User: The target is a DUF2316 family protein from Gleimia hominis: MSINAKQCDATAHELQNLCNKLTVSPAWIATKLGYANEQYLHEVLAIAPSVNPAEVWRVRDFLCAVAAKEGVRVPAFSVLKSSMRSTAKMWFGNWEVPAVD

The starting design is an 83-residue minibinder: HEEEEEEEEELSEEELEEIEEAKREIARVIREIHRILQRKGLSMFGELMQLFFQGLEEFENGASLREVRRFLRIVRRYLRRIQ

Predicted starting complex, target first:
Amino acid sequence: MSINAKQCDATAHELQNLCNKLTVSPAWIATKLGYANEQYLHEVLAIAPSVNPAEVWRVRDFLCAVAAKEGVRVPAFSVLKSSMRSTAKMWFGNWEVPAVD
Amino acid sequence: HEEEEEEEEELSEEELEEIEEAKREIARVIREIHRILQRKGLSMFGELMQLFFQGLEEFENGASLREVRRFLRIVRRYLRRIQ
């Protein structure tokens, strides 16, 4: 198993765990992100092979915004750190995070 | 005690410039890879995430010029593979 696969798996767990801590439903989250269904949200959280990397960052940032509103503690992401956002935008293009309100 | 080991804790200005230039080229290549994958609808984005994870490890620890150039070769090889 490559070290990159371990990082990807850890990141997916971090995202899934954050999502599970929120009081809003996965259905609500998927709707706010403009996804057709919850299955696509779960694919993004799992970082499935077909998922655009920009969507992974978009979900990460949206979940962090929801967590802040709910007073839920955001984990220390092992890879998707705030310090890497500018690099990700250079690599994958900008993404827009929907309003939590 | 005045014996300061001349540890190059810091890269020379020239090395820093070469590293930054290589990082800009890496970003350009990866952005092109991303555009190709979006345009073609290829289900290979997972490999692009793996490249991101690899690059993060190389760069977050203060990557040397050699390490950055090695990563540039990797992303260029990937670009050639998907074109």

How does it sit on the target?

Model: All structures and binding effects here are model predictions, and experiments might show otherwise. The binder's third helix supplies most of the interface. Its Phe45 and Gly46 form backbone hydrogen bonds with target Pro49, Phe52 nestles against target Trp57, Ala88, Trp91 and Phe92, and Phe53 and Leu56 meet target Val79. Binder Glu60 forms a salt bridge with target Lys81. From neighbouring helices, binder Ile30 and Phe71 rest on target Trp91, and binder His34 hydrogen-bonds to target Asn52. This is our first reference, and any mutant that improves on the reference replaces it.

User: What is the net effect on binding of the binder substitution p.Glu57Ile?

Model: A predicted net loss, so the reference stays. Glu57, in the third helix, only grazes target Gln7, while isoleucine leans on target Val79. That nonpolar contact apparently does not make up for losing a polar, charged side chain.

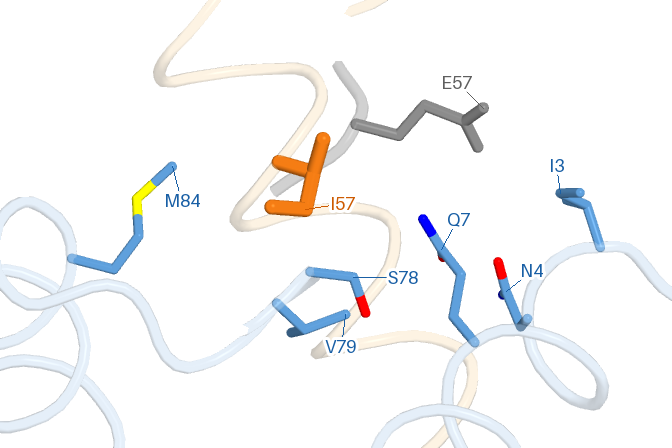
Close-up of p.Glu57Ile near target Gln7 and Val79, with the old side chain gray, the new one orange and target residues blue. Only one of the repeated predictions is pictured each time, with dashes for its possible hydrogen bonds; the text counts only contacts that most of the models share.

User: Would p.Arg31Asn, p.Phe45Leu and p.Phe52Ala together hurt how the binder sticks?

Model: No, they are predicted to help, and this mutant becomes the reference. In the second helix, Asn31 hydrogen-bonds to the backbone of target Trp91, which arginine only brushed. Leu45 keeps target Val51 and Pro53 but loses the bond to Pro49. Ala52 retains target Trp91 and Phe92 while giving up Trp57 and Ala88. Elsewhere, binder Ile26, Met49 and Phe53 gain target Trp91, Val56 and Thr11, respectively. Smaller side chains may let the helices settle better, though no substitution can be credited alone.

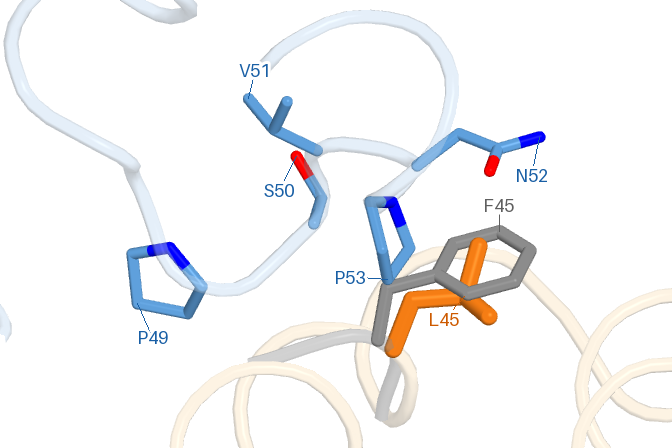
Close-up of p.Phe45Leu with target Pro49, Val51 and Pro53.

User: Up, down, or flat: binding after p.Met44Lys and p.Glu60Asp?

Model: Flat in the predictions, so neither is kept. Met44 has no stable contact, and lysine only skims target Pro49. Asp60 stays against target Lys81 and Met84, trading the reference's hydrogen bond to target Ser83 for a salt bridge with Lys81, perhaps an even exchange.

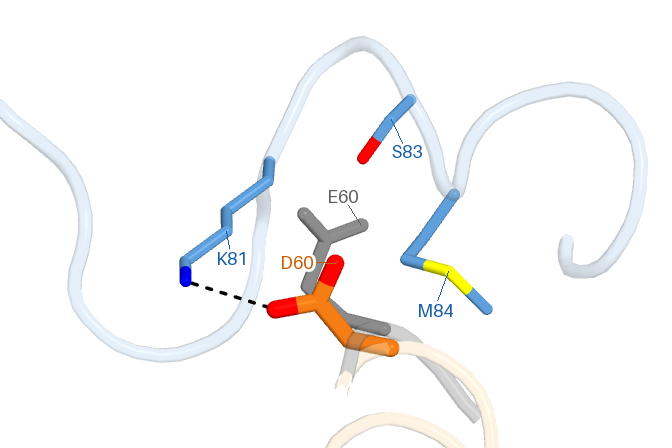
Close-up of p.Glu60Asp with target Lys81, Ser83 and Met84.

User: Does p.Glu60Pro leave affinity intact?

Model: No, predicted affinity drops sharply, and the reference stands. Glu60 touches target Lys81, Ser83 and Met84, whereas the mutant cannot be placed reliably on the target. Proline lacks a backbone amide hydrogen and may disrupt the third helix, besides removing the acid.

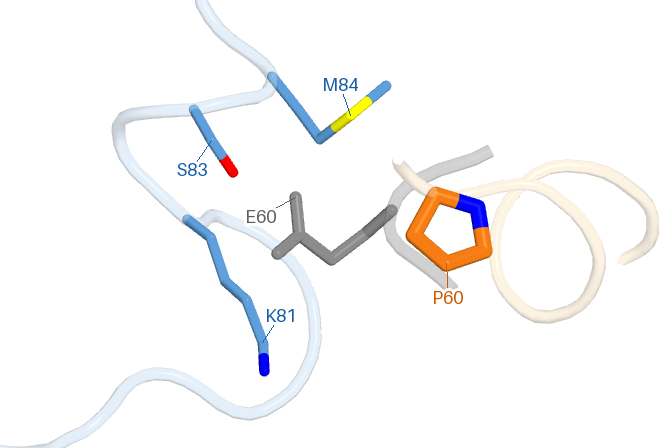
Close-up of p.Glu60Pro, laid onto the reference pose, with target Lys81, Ser83 and Met84.

User: Suppose p.Gln54Glu and p.Glu60Asp are introduced. What happens to binding?

Model: It is expected to weaken, so both are dropped. Binder position 54 hardly reaches target Gln7 with either residue. Asp60 gains the salt bridge with target Lys81 but loses Ser83 and Met84. Those losses or the added charge at 54 could be responsible.

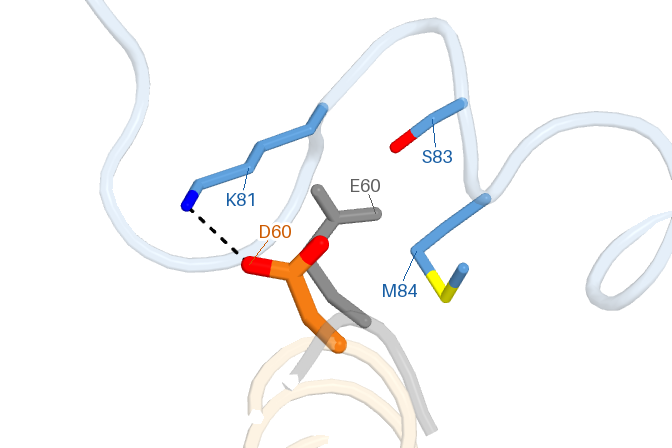
Close-up of p.Glu60Asp beside target Lys81, Ser83 and Met84.

User: I only have budget for mutants that improve binding. Does p.Glu60Arg with p.Phe71Leu qualify?

Model: It doesn't; computed binding falls steeply, and no trustworthy pose emerges. Arginine would put a positive charge near target Lys81, and leucine removes the fourth-helix ring that rests on target Trp91. Either could do harm, and neither is kept.

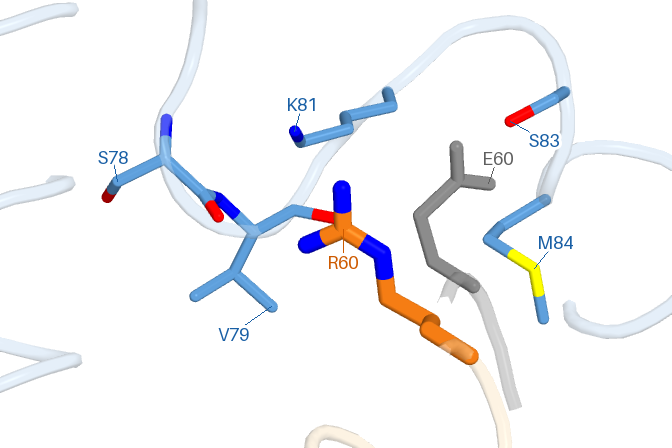
Close-up of p.Glu60Arg, laid onto the reference pose, with target Lys81, Ser83 and Met84.

User: What is the net effect of altering the reference with p.Leu56Tyr?

Model: A net loss in modelled binding, so leucine stays. Tyrosine keeps the contacts with target Val79, Met84 and Trp91 and adds a hydrogen bond to target Trp57, but binder Ile26 comes away from Trp91. The larger, more polar ring may fit this greasy patch less comfortably despite the extra bond.

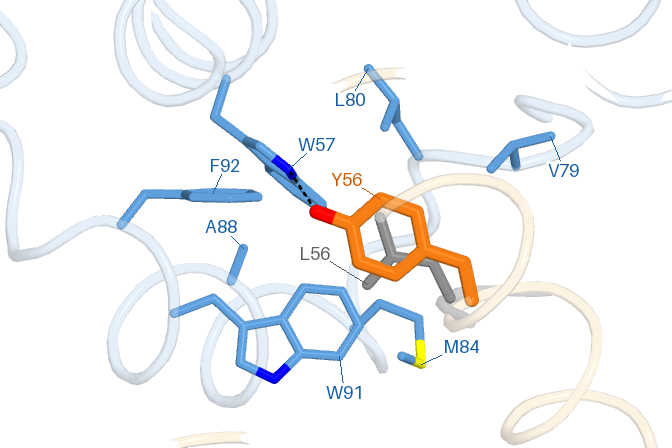
Close-up of p.Leu56Tyr with target Trp57, Val79, Met84 and Trp91.

User: Would p.Asn31Gly with p.Gln50His hurt binding?

Model: Yes, the pair is predicted to hurt badly and is discarded. Gly31 loses the hydrogen bond to target Trp91, and glycine may also loosen the helix. His50 keeps target Cys8 and adds Ala5 and a backbone hydrogen bond to Asn4, but binder Leu45 leaves target Val51 and Pro53. The losses seem to outweigh the gains.

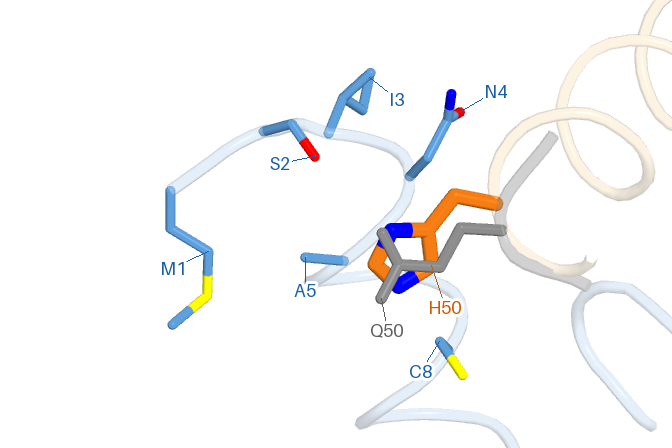
Close-up of p.Gln50His with target Asn4, Ala5 and Cys8.

User: Is binding up, down, or flat after p.Gln38Leu?

Model: Up, by prediction, making this the new reference. Both side chains, on the second helix, only graze target Asn52, so the contacts do not explain the gain. Leucine's strong preference for helices might contribute.

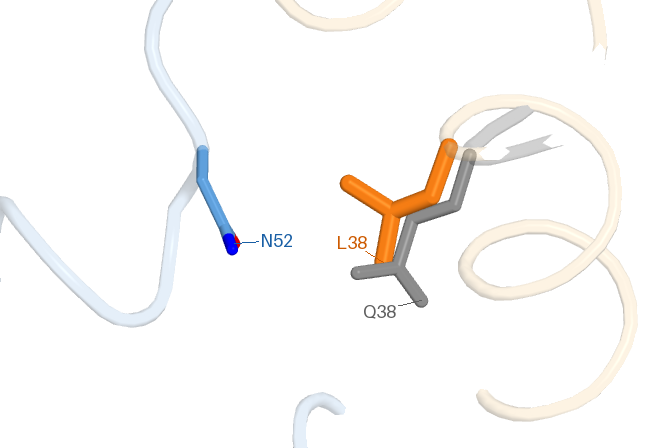
Close-up of p.Gln38Leu with target Asn52.

User: Is affinity intact after p.Ala52Leu, p.Phe53Lys and p.Leu56Asn?

Model: No, computed affinity plunges, with no dependable pose, and the reference holds. There, Ala52 meets target Trp91 and Phe92; Phe53 covers target Gln7, Cys8, Thr11, Val79 and Leu80; and Leu56 touches target Val79, Met84, Thr87 and Trp91. Adding bulk, charge and polarity together probably spoils this largely nonpolar core.

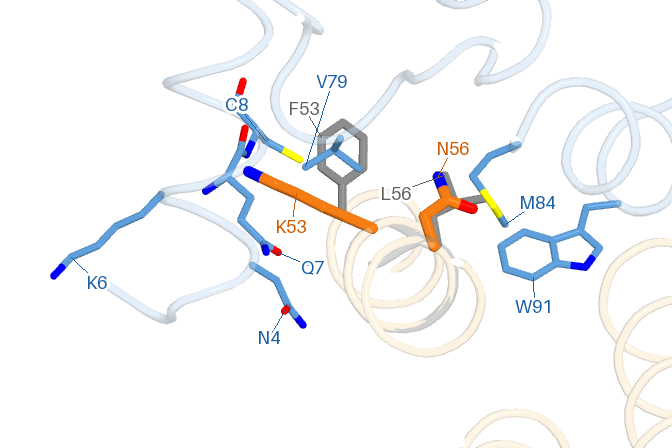
Close-up of p.Leu56Asn and p.Phe53Lys, laid onto the reference pose, with target Gln7, Val79, Met84 and Trp91.

User: Suppose the binder carries p.Glu67Ala. What happens?

Model: Binding is expected to weaken greatly, so Glu67 stays. Neither side chain at this fourth-helix position has a lasting target contact, and binder Leu48 even gains target Pro53. The contacts leave the loss unexplained, though the glutamate might support the binder's own fold.

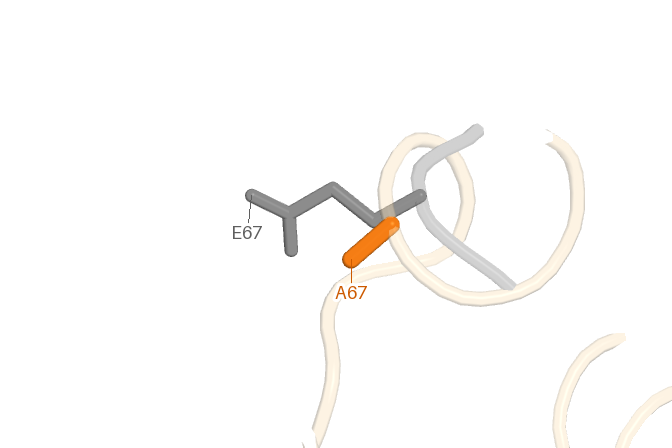
Close-up of p.Glu67Ala, with no target residue near enough to draw.

User: Does p.Asn31Tyr with p.Ser43Tyr earn a place in a budget reserved for improvements?

Model: It doesn't; predicted binding goes down, and the reference is unchanged. Tyr31 merely brushes target Met90, Trp91 and Gly93, without asparagine's hydrogen bond, while position 43 still skims target Pro49 and Ser50. The missing bond is a plausible cause, although binder Ile30 and Leu45 gain some packing.

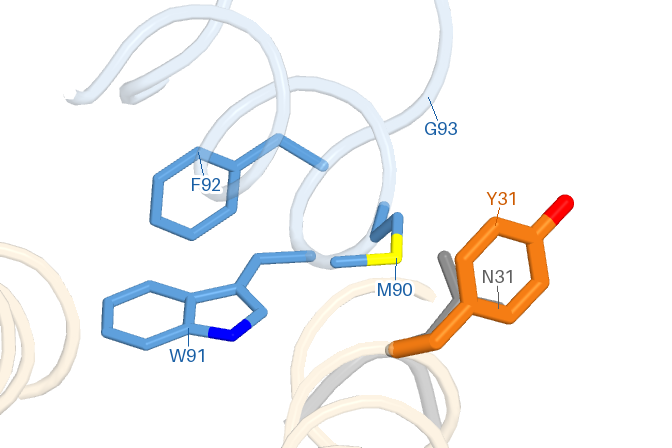
Close-up of p.Asn31Tyr with target Met90, Trp91, Phe92 and Gly93.

User: What is the net effect of p.Asn31Trp, p.His34Arg and p.Phe53Leu?

Model: A large predicted loss, so none carries forward. The mutant has no reliable pose to inspect. It replaces the binder residues that hydrogen-bond to target Trp91 and Asn52, along with the ring spanning target Cys8 and Val79, and any of these changes could matter.

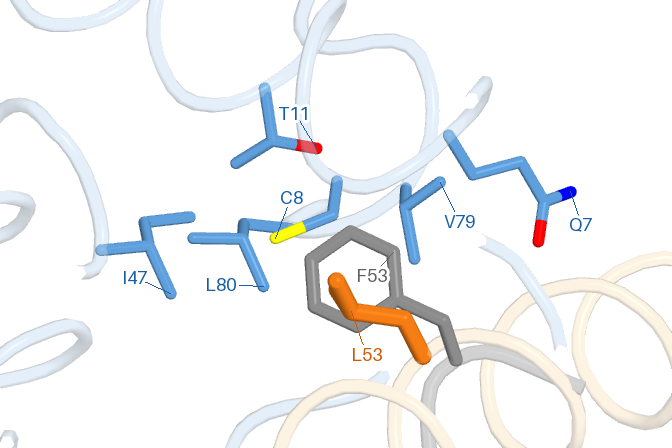
Close-up of p.Phe53Leu with target Gln7, Cys8, Thr11, Val79 and Leu80.

User: Would p.Phe53Asn, p.Leu56Phe and p.Glu57Asn hurt the binder's grip?

Model: Yes, they are predicted to hurt, and the reference remains. Asn53 keeps only target Val79, and Asn57 loses the hydrogen bond that Glu57 now makes to target Gln7. Phe56 reaches further than leucine, adding target Trp57, Leu80, Ala88 and Phe92, which may partly offset those losses.

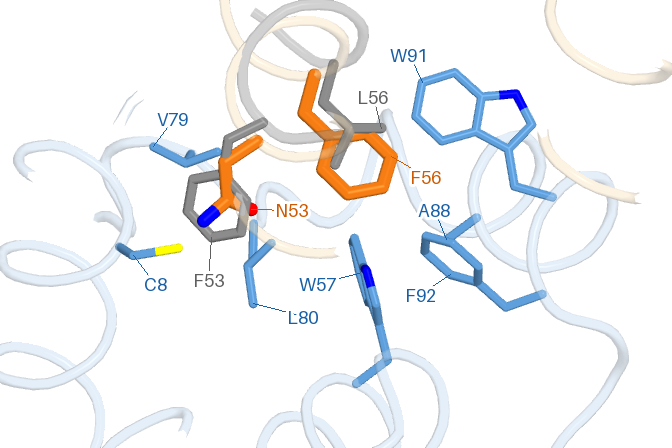
Close-up of p.Leu56Phe and p.Phe53Asn with target Cys8, Trp57, Val79 and Trp91.

User: Up, down, or flat with p.Phe53Lys, p.Leu56Met and p.Glu57Gln?

Model: Far down in the predictions, without a credible pose, so all are dropped. Methionine stays nonpolar and glutamine can still hydrogen-bond, which makes a charged lysine near target Val79 and Leu80 the likeliest culprit, though its effect is not isolated.

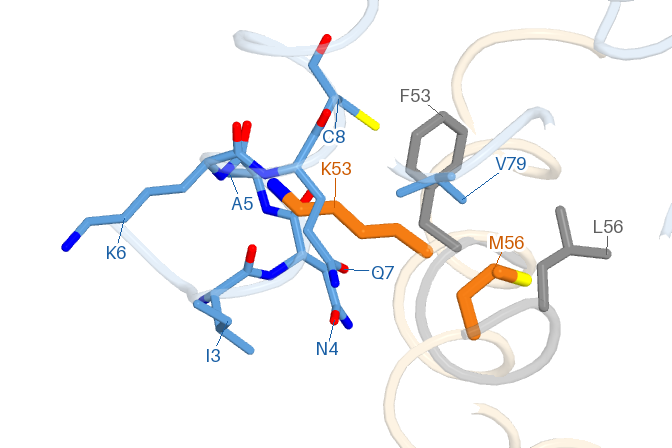
Close-up of p.Phe53Lys and p.Leu56Met, laid onto the reference pose, with target Asn4, Gln7, Cys8 and Val79.

User: Do p.Leu42Pro and p.Glu60Asp leave affinity unchanged?

Model: No, predicted affinity increases, and this mutant becomes the reference. Position 42 only grazes target Pro49 and Ser50 either way, but lies early in the third helix, where proline is often tolerated. Asp60 keeps target Lys81 and Met84 while adding both a salt bridge to Lys81 and a hydrogen bond to Ser83. Binder Ile30 and Phe59 gain target Phe92 and Thr87, respectively. Since the earlier Asp60 mutants bring no gain, the benefit may come from proline or from the combination.

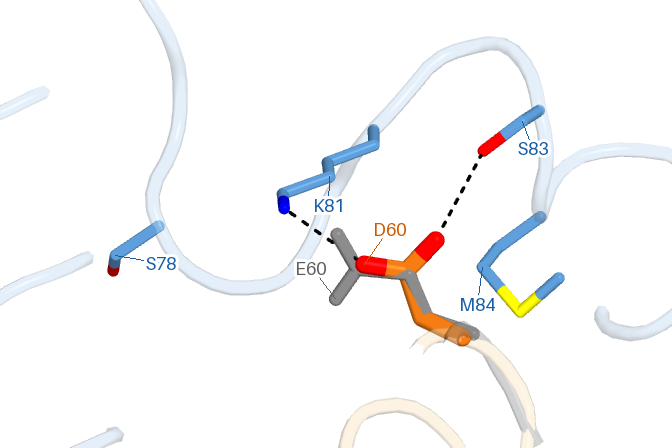
Close-up of p.Glu60Asp with target Ser78, Lys81, Ser83 and Met84.

User: Suppose p.Val75Ala is introduced. How does binding respond?

Model: Little change is predicted, so valine stays. Neither residue at this fourth-helix site steadily touches the target. Binder Ile30 loses its contact with target Phe92, apparently at little cost.

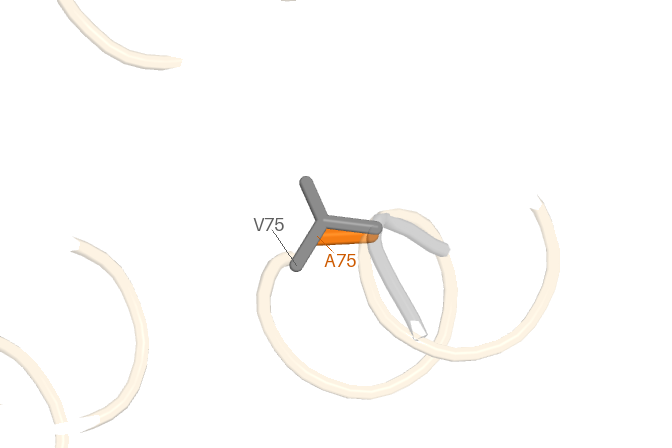
Close-up of p.Val75Ala, with no target residue close enough to show.

User: If I pay only for better binding, does p.Glu17Arg with p.Gln50Ile qualify?

Model: It doesn't; modelled binding is flat, and neither is kept. Position 17, in the second helix, makes no stable contact with either charge. Ile50 retains target Asn4 and Ala5 but loses Cys8, and binder Leu56 loses target Thr87, suggesting some tolerance at these spots.

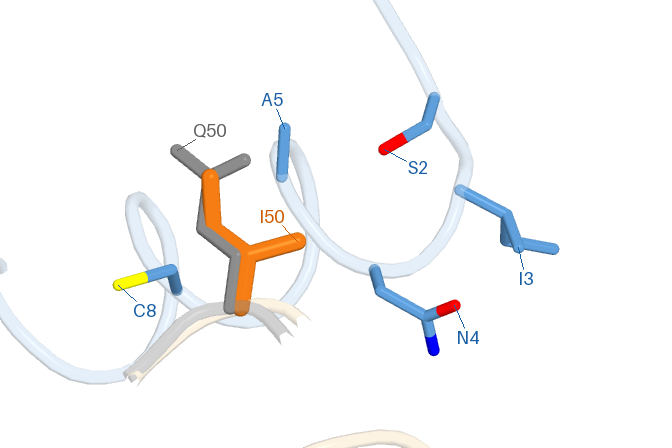
Close-up of p.Gln50Ile with target Asn4, Ala5 and Cys8.

User: Which design is best overall?

Model: The one carrying p.Arg31Asn, p.Gln38Leu, p.Leu42Pro, p.Phe45Leu, p.Phe52Ala and p.Glu60Asp. It is predicted to bind far better than the start, with a confidently modelled interface.

Its sequence is: HEEEEEEEEELSEEELEEIEEAKREIARVINEIHRILLRKGPSMLGELMQLAFQGLEEFDNGASLREVRRFLRIVRRYLRRIQ

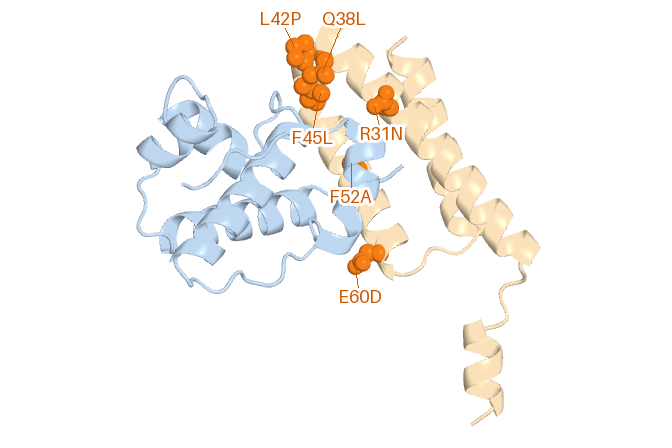
The whole final complex, with the target pale blue, the binder pale orange and side chains that differ from the start as orange spheres.

User: What does this target want from a binder?

Model: The predictions favor a nonpolar face on the third helix: Leu45 and Met49 around target Pro53, Phe53 spanning target Cys8 and Val79, and Leu56 against target Met84 and Trp91. Binder Ile26, Ile30, Phe59, Phe71 and a small Ala52 also gather around that tryptophan.

Around this core, they favor polar partners: Asn31 for the backbone of target Trp91, His34 for target Asn52, Glu57 for target Gln7, and an acid at 60 for target Lys81 and Ser83, with aspartate helping only alongside Pro42. Many of these preferences are inferred from contacts or combined substitutions. Binder Leu38 and Glu67 are each favored individually despite little or no target contact.

The predictions argue against proline at binder position 60, tyrosine at 56, isoleucine at 57 and alanine at 67. They also disfavor every tested combination that replaces Asn31 or Phe53, even when it adds contacts elsewhere.